# Antibody changes at the interface with antitoxin HicB

The target is the bacterial antitoxin HicB: MPVDRYTYSVAWTSEANEHVATCLEFPSLSWLGEDEIEALRGIRSLVAETVEDMRANGEAVPAPSSARDSGQRPTE

The starting antibody Fv, numbered sequentially along each chain, is: VH: EVQLVESGPALVKPTQTLTLTCSFSGFSLTSSIAAYSWIRQPPGKALEWLALILSLKSLPYITYSSSLKTRLTISKDTSKSQVVLTMTNMDPVDTATYYCARSDVRPYGIFGGLELWGRGTLVTVSS VL: QPVLTQPPSASGTPGQRVTISCSGSSSNIGSNDVSWYQQVPGTAPKLLIYGNDKRPSGVPDRFSGSKSATSASLAISGLQSEDEADYYCAAWDSSLGYSQVFGGGTKLTVL

Every structure and outcome here comes from prediction, and no binding was measured.

## CDR-H1 and CDR-H3 near HicB Asp53 and Ser28

The first mutant changes VH serine 32 to arginine, arginine 106 to lysine and proline 107 to valine. It outperforms the start in silico and becomes the working design. VH Arg32, in CDR-H1, keeps serine's backbone hydrogen bond to HicB Asp53. In CDR-H3, VH Lys106 does what arginine did: it makes a backbone hydrogen bond to HicB Ser28, lies along Thr50 and Met54, and forms a salt bridge with Glu59. VH residue 107 still only grazes HicB Ser28. These contacts do not explain the gain, and no single change can claim it.

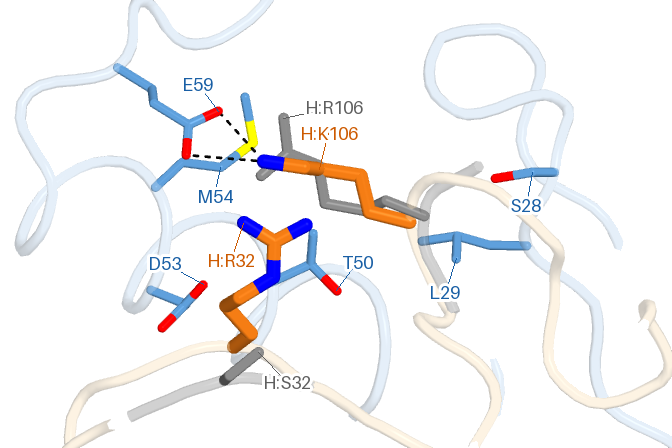
VH arginine 106 to lysine and serine 32 to arginine near HicB Ser28, Asp53 and Glu59, with old side chains gray, new ones orange and target residues blue. In every panel, a dashed line is a polar contact in that particular model; a bond that most other predictions lack is treated as absent in the text.

Changing VH threonine 30 to aspartate, valine 107 to isoleucine and glycine 109 to methionine is predicted to weaken binding sharply, and the mutant is dropped. The original residues only brush HicB, at Asp53 or Ser28, yet the mutant cannot be placed reliably on the target. Charge repulsion or the loss of a flexible glycine could be responsible.

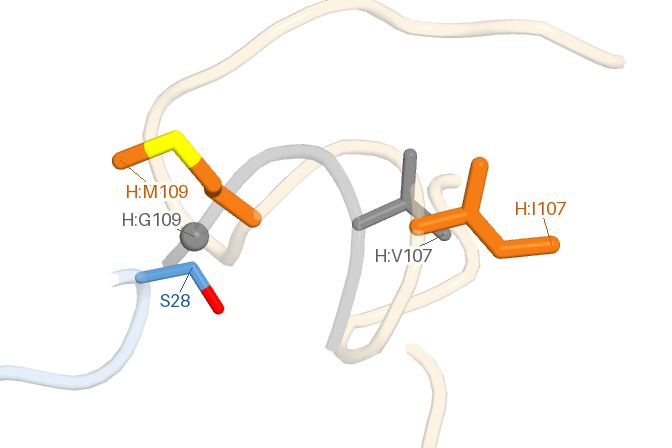
VH glycine 109 to methionine and valine 107 to isoleucine beside HicB Ser28.

## CDR-H2 beside HicB Trp31

VH leucine 59 to isoleucine leaves predicted binding about the same and is not kept. Both hydrophobic side chains rest against Trp31 on a HicB strand. Neighboring VH Ser58 gains a hydrogen bond to HicB Glu49, without evident benefit.

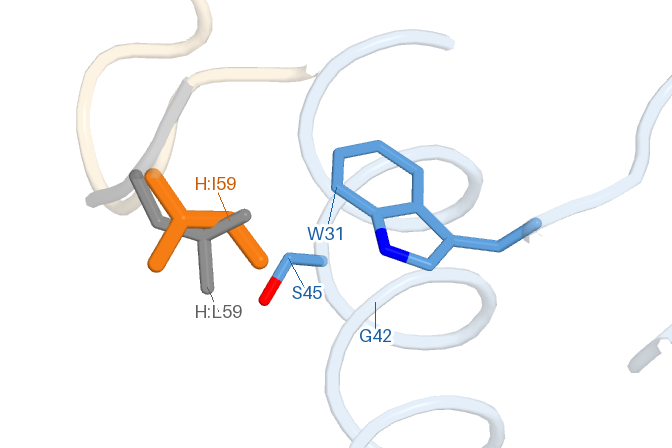
VH leucine 59 to isoleucine with HicB Trp31, Gly42 and Ser45.

With VH proline 60 to glutamine, the mutant outperforms the working design in silico and replaces it. Neither residue does more than skim HicB Trp31. Elsewhere, VH Arg32 settles against HicB Asp53 and VL Tyr98 reaches HicB Ala16, while VH Ser58 loses its hydrogen bonds to HicB Ser45 and Glu49. The benefit is probably indirect, since removing proline frees the loop's backbone.

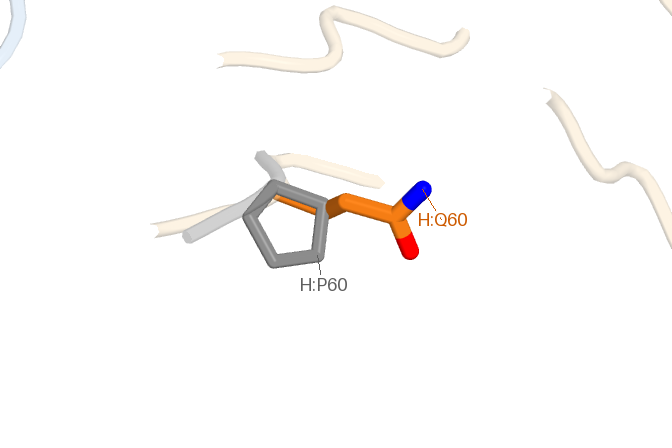
VH proline 60 to glutamine, with no HicB residue near enough to draw.

## CDR-H3, CDR-L3 and CDR-H1

The next mutant combines VH valine 105 to methionine, VH lysine 106 to tyrosine and VL serine 94 to tyrosine. It underperforms badly in silico and is set aside. VH Met105 keeps valine's contact with HicB Leu46 and adds Leu29 and a backbone hydrogen bond to Ser28. VH Tyr106 reaches HicB Phe26 but gives up the Glu59 salt bridge, which VH Arg32 takes over while losing its backbone bond to HicB Asp53. VL Tyr94, in CDR-L3, touches HicB Glu15 and Ala16 as serine did. The added bulk may fit poorly, but the individual effects cannot be separated.

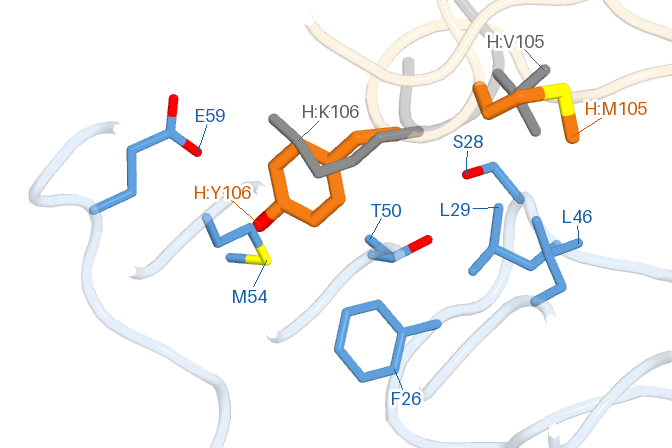
VH lysine 106 to tyrosine and valine 105 to methionine among HicB Phe26, Ser28, Leu29, Leu46 and Glu59.

Together, VH serine 31 to lysine, VH lysine 106 to glutamine and VL serine 94 to tryptophan perform about as well as the working design in silico, so it stays. VH Lys31 replaces a hydrogen bond to HicB Asp53 with a salt bridge and adds a backbone bond to Asn57. VH Gln106 loses the HicB Glu59 salt bridge but holds Ser28, Thr50 and Met54. VH Arg32 again shifts toward HicB Glu59, and VL Trp94 keeps serine's partners. A long neutral side chain thus seems tolerable at VH 106, though the other changes may compensate.

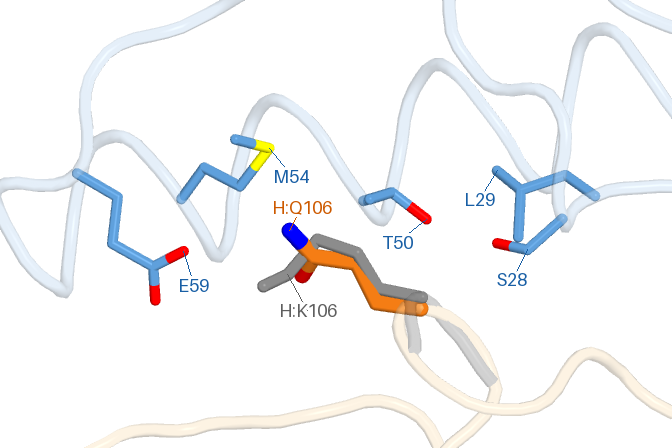
VH lysine 106 to glutamine with HicB Ser28, Thr50, Met54 and Glu59.

Changing VH arginine 32 to tyrosine is predicted to weaken binding, and arginine stays. In the working design, arginine lies against HicB Asp53 and forms a salt bridge with it. Tyrosine preserves only the backbone hydrogen bond, suggesting that this acidic stretch of helix favors a positive partner.

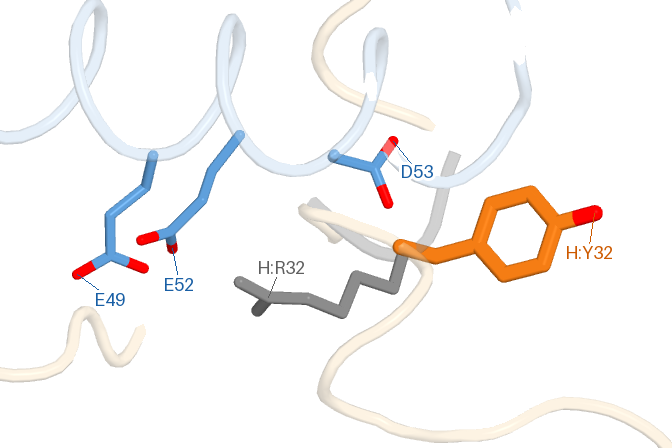
VH arginine 32 to tyrosine beside HicB Glu49, Glu52 and Asp53.

VH lysine 106 to threonine underperforms by a wide margin in silico and is rejected. The short, branched residue only brushes HicB Ser28 and Thr50, losing the backbone hydrogen bond, the Met54 contact and the Glu59 salt bridge. Compared with glutamine, this suggests that reach matters apart from charge.

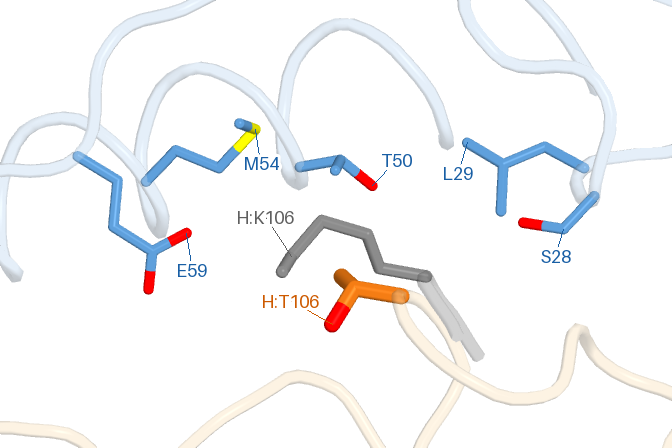
VH lysine 106 to threonine with HicB Ser28, Thr50, Met54 and Glu59.

## The HicB strand and helix

VH leucine 59 to isoleucine, now alongside VH Gln60, is predicted to strengthen binding and joins the working design. Leucine touched HicB Trp31 and Arg41, whereas isoleucine sits among Trp31, Ser45 and Leu46, contacts that VH Leu56 gives up. VH Ser58 hydrogen-bonds to HicB Glu49 through both backbone and side chain. The same change was neutral next to VH Pro60, so its value appears to depend on the loop's freedom to rearrange.

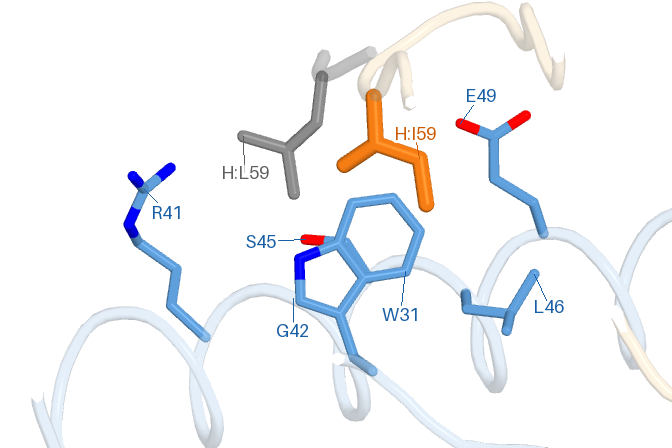
VH leucine 59 to isoleucine among HicB Trp31, Arg41, Ser45 and Leu46.

The mutant with VH isoleucine 33 to leucine underperforms in silico and is discarded. Isoleucine in CDR-H1 spans HicB Glu49, Thr50 and Asp53, but leucine misses Asp53. VH Leu54 also leaves HicB Trp31. Since the isomers are similarly hydrophobic, shape is the likely difference.

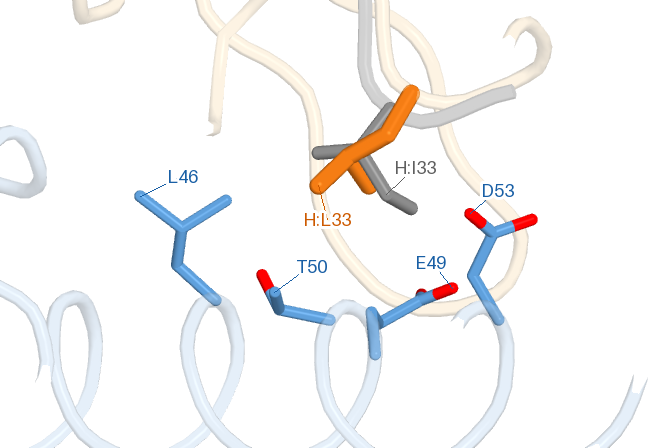
VH isoleucine 33 to leucine against HicB Glu49, Thr50 and Asp53.

## CDR-H3 along HicB Ser28

VH tyrosine 108 to glutamine makes little difference to predicted binding, and tyrosine is retained. Either residue has only glancing contact with HicB Ser28, which fits a peripheral role. VH Leu54 loses HicB Trp31 here too, so that loss alone need not be costly.

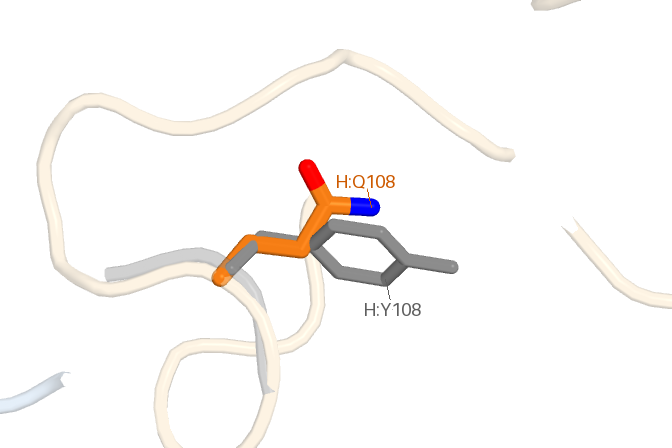
VH tyrosine 108 to glutamine, with no HicB residue in drawing range.

Changing VH lysine 106 to proline is predicted to weaken binding greatly, so lysine remains. Proline keeps only the HicB Thr50 contact. It has no backbone NH to donate and neither the length nor the charge to engage Met54 and Glu59. CDR-H2 also shifts, with VH Ser58 releasing HicB Glu49.

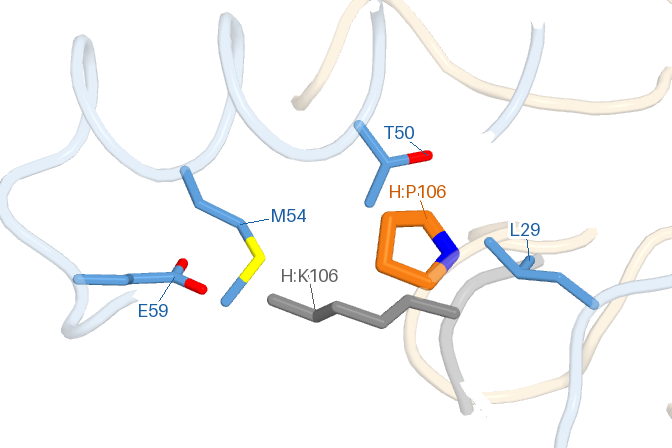
VH lysine 106 to proline with HicB Leu29, Thr50, Met54 and Glu59.

## CDR-H2, CDR-H1 and the VL loops

A mutant carrying VH leucine 56 to glutamate, isoleucine 59 to proline and tyrosine 61 to glutamate underperforms severely in silico and is abandoned. Previously, VH Leu56 lay against HicB Glu49, while VH Ile59 and Tyr61 covered HicB Trp31. No dependable bound arrangement emerges for the mutant. Plausibly, the glutamates suit neither an acidic nor an aromatic partner, and proline constrains the loop.

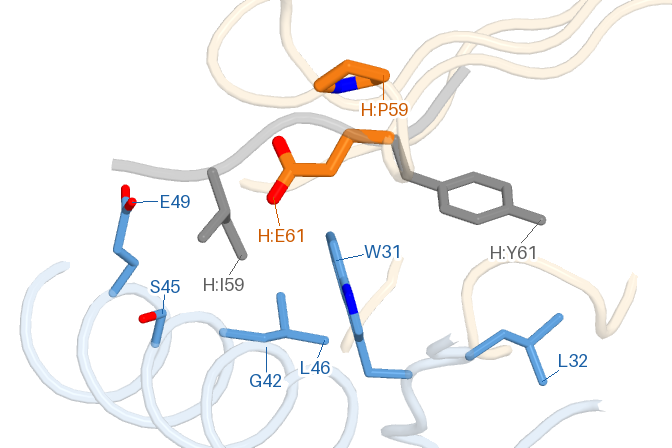
VH tyrosine 61 to glutamate and isoleucine 59 to proline near HicB Trp31, Leu32 and Leu46, with the mutant laid onto the earlier design's pose.

For VH serine 31 to aspartate, the prediction is weaker binding, and serine stays. Serine hydrogen-bonds to HicB Asp53, while aspartate holds no consistent contact, probably because like charges repel. New contacts from VH Arg32 to HicB Asn57 and Glu59 do not make up for it.

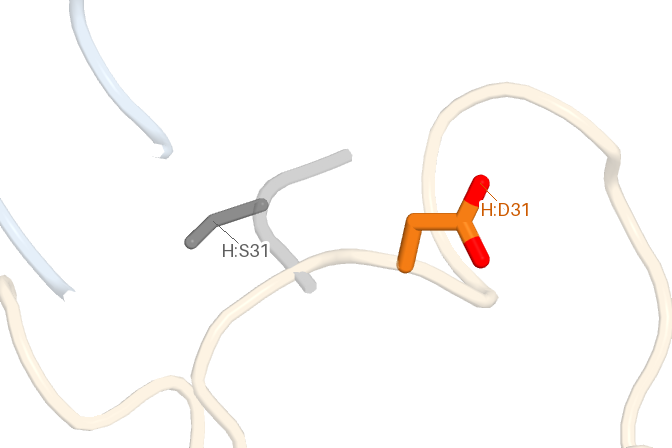
VH serine 31 to aspartate, with the old binder laid onto the new pose and no HicB residue close enough to show.

Combining VH serine 31 to threonine, VL serine 26 to glutamine and VL tyrosine 98 to phenylalanine yields a mutant that underperforms in silico and is not adopted. VH Thr31 loses the hydrogen bond to HicB Asp53. VL Gln26, in CDR-L1, loses serine's faint contact with HicB Glu15, while VL Phe98 still rests on HicB Leu32. VH Ser58 also releases HicB Glu49. The lost hydrogen bonds may explain the decline, but no change is isolated.

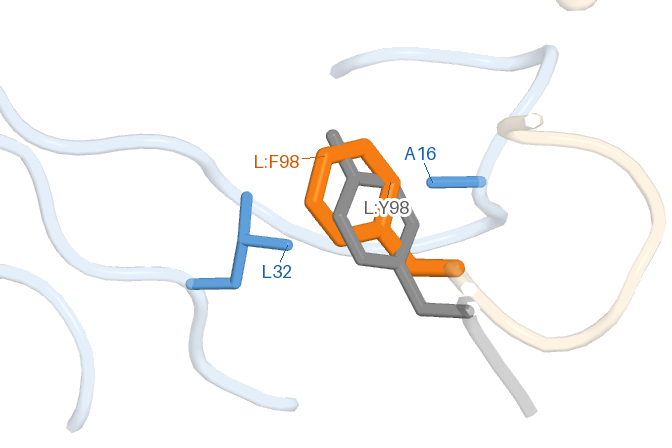
VL tyrosine 98 to phenylalanine with HicB Ala16 and Leu32.

## The overall design

The best design carries VH Arg32, Ile59, Gln60, Lys106 and Val107, with VL unchanged. It far outperforms the start in silico, and its interface is predicted with confidence: VH: EVQLVESGPALVKPTQTLTLTCSFSGFSLTSRIAAYSWIRQPPGKALEWLALILSLKSIQYITYSSSLKTRLTISKDTSKSQVVLTMTNMDPVDTATYYCARSDVKVYGIFGGLELWGRGTLVTVSS VL: QPVLTQPPSASGTPGQRVTISCSGSSSNIGSNDVSWYQQVPGTAPKLLIYGNDKRPSGVPDRFSGSKSATSASLAISGLQSEDEADYYCAAWDSSLGYSQVFGGGTKLTVL

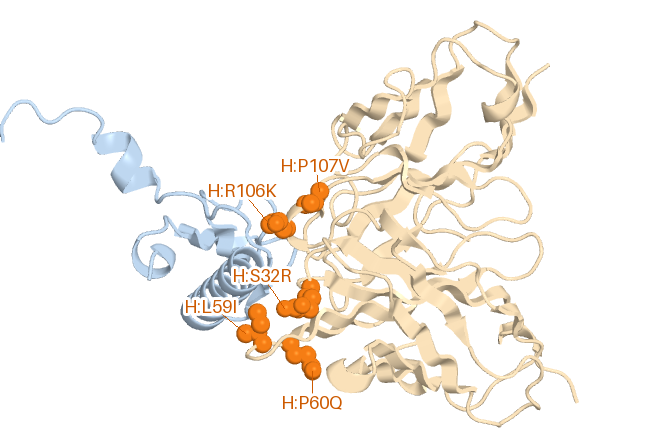
The final complex, with HicB pale blue, the antibody pale orange and side chains that differ from the start as orange spheres.

## What HicB wants from a binder

The predictions favor positive charge and hydrogen-bond donors facing HicB's acidic helix: VH Ser31 and Arg32 at Asp53, VH Ser58 at Glu49, and the untested VH Lys57 at Glu52. VH 106 is best served by a long, flexible residue such as lysine, which crosses HicB Thr50 and Met54 to Glu59 while its backbone holds Ser28.

They also favor hydrophobic cover for HicB Trp31 and Leu32, supplied by VH Ile59, Tyr61, Ile110 and Phe111 and by VL Tyr98. Isoleucine is preferred to leucine at VH 33, and at VH 59 when glutamine replaces proline at VH 60.

They disfavor threonine or proline at VH 106, tyrosine at VH 32 and aspartate at VH 31. Combined changes also caution, less directly, against acidic residues in CDR-H2 and added bulk in CDR-H3.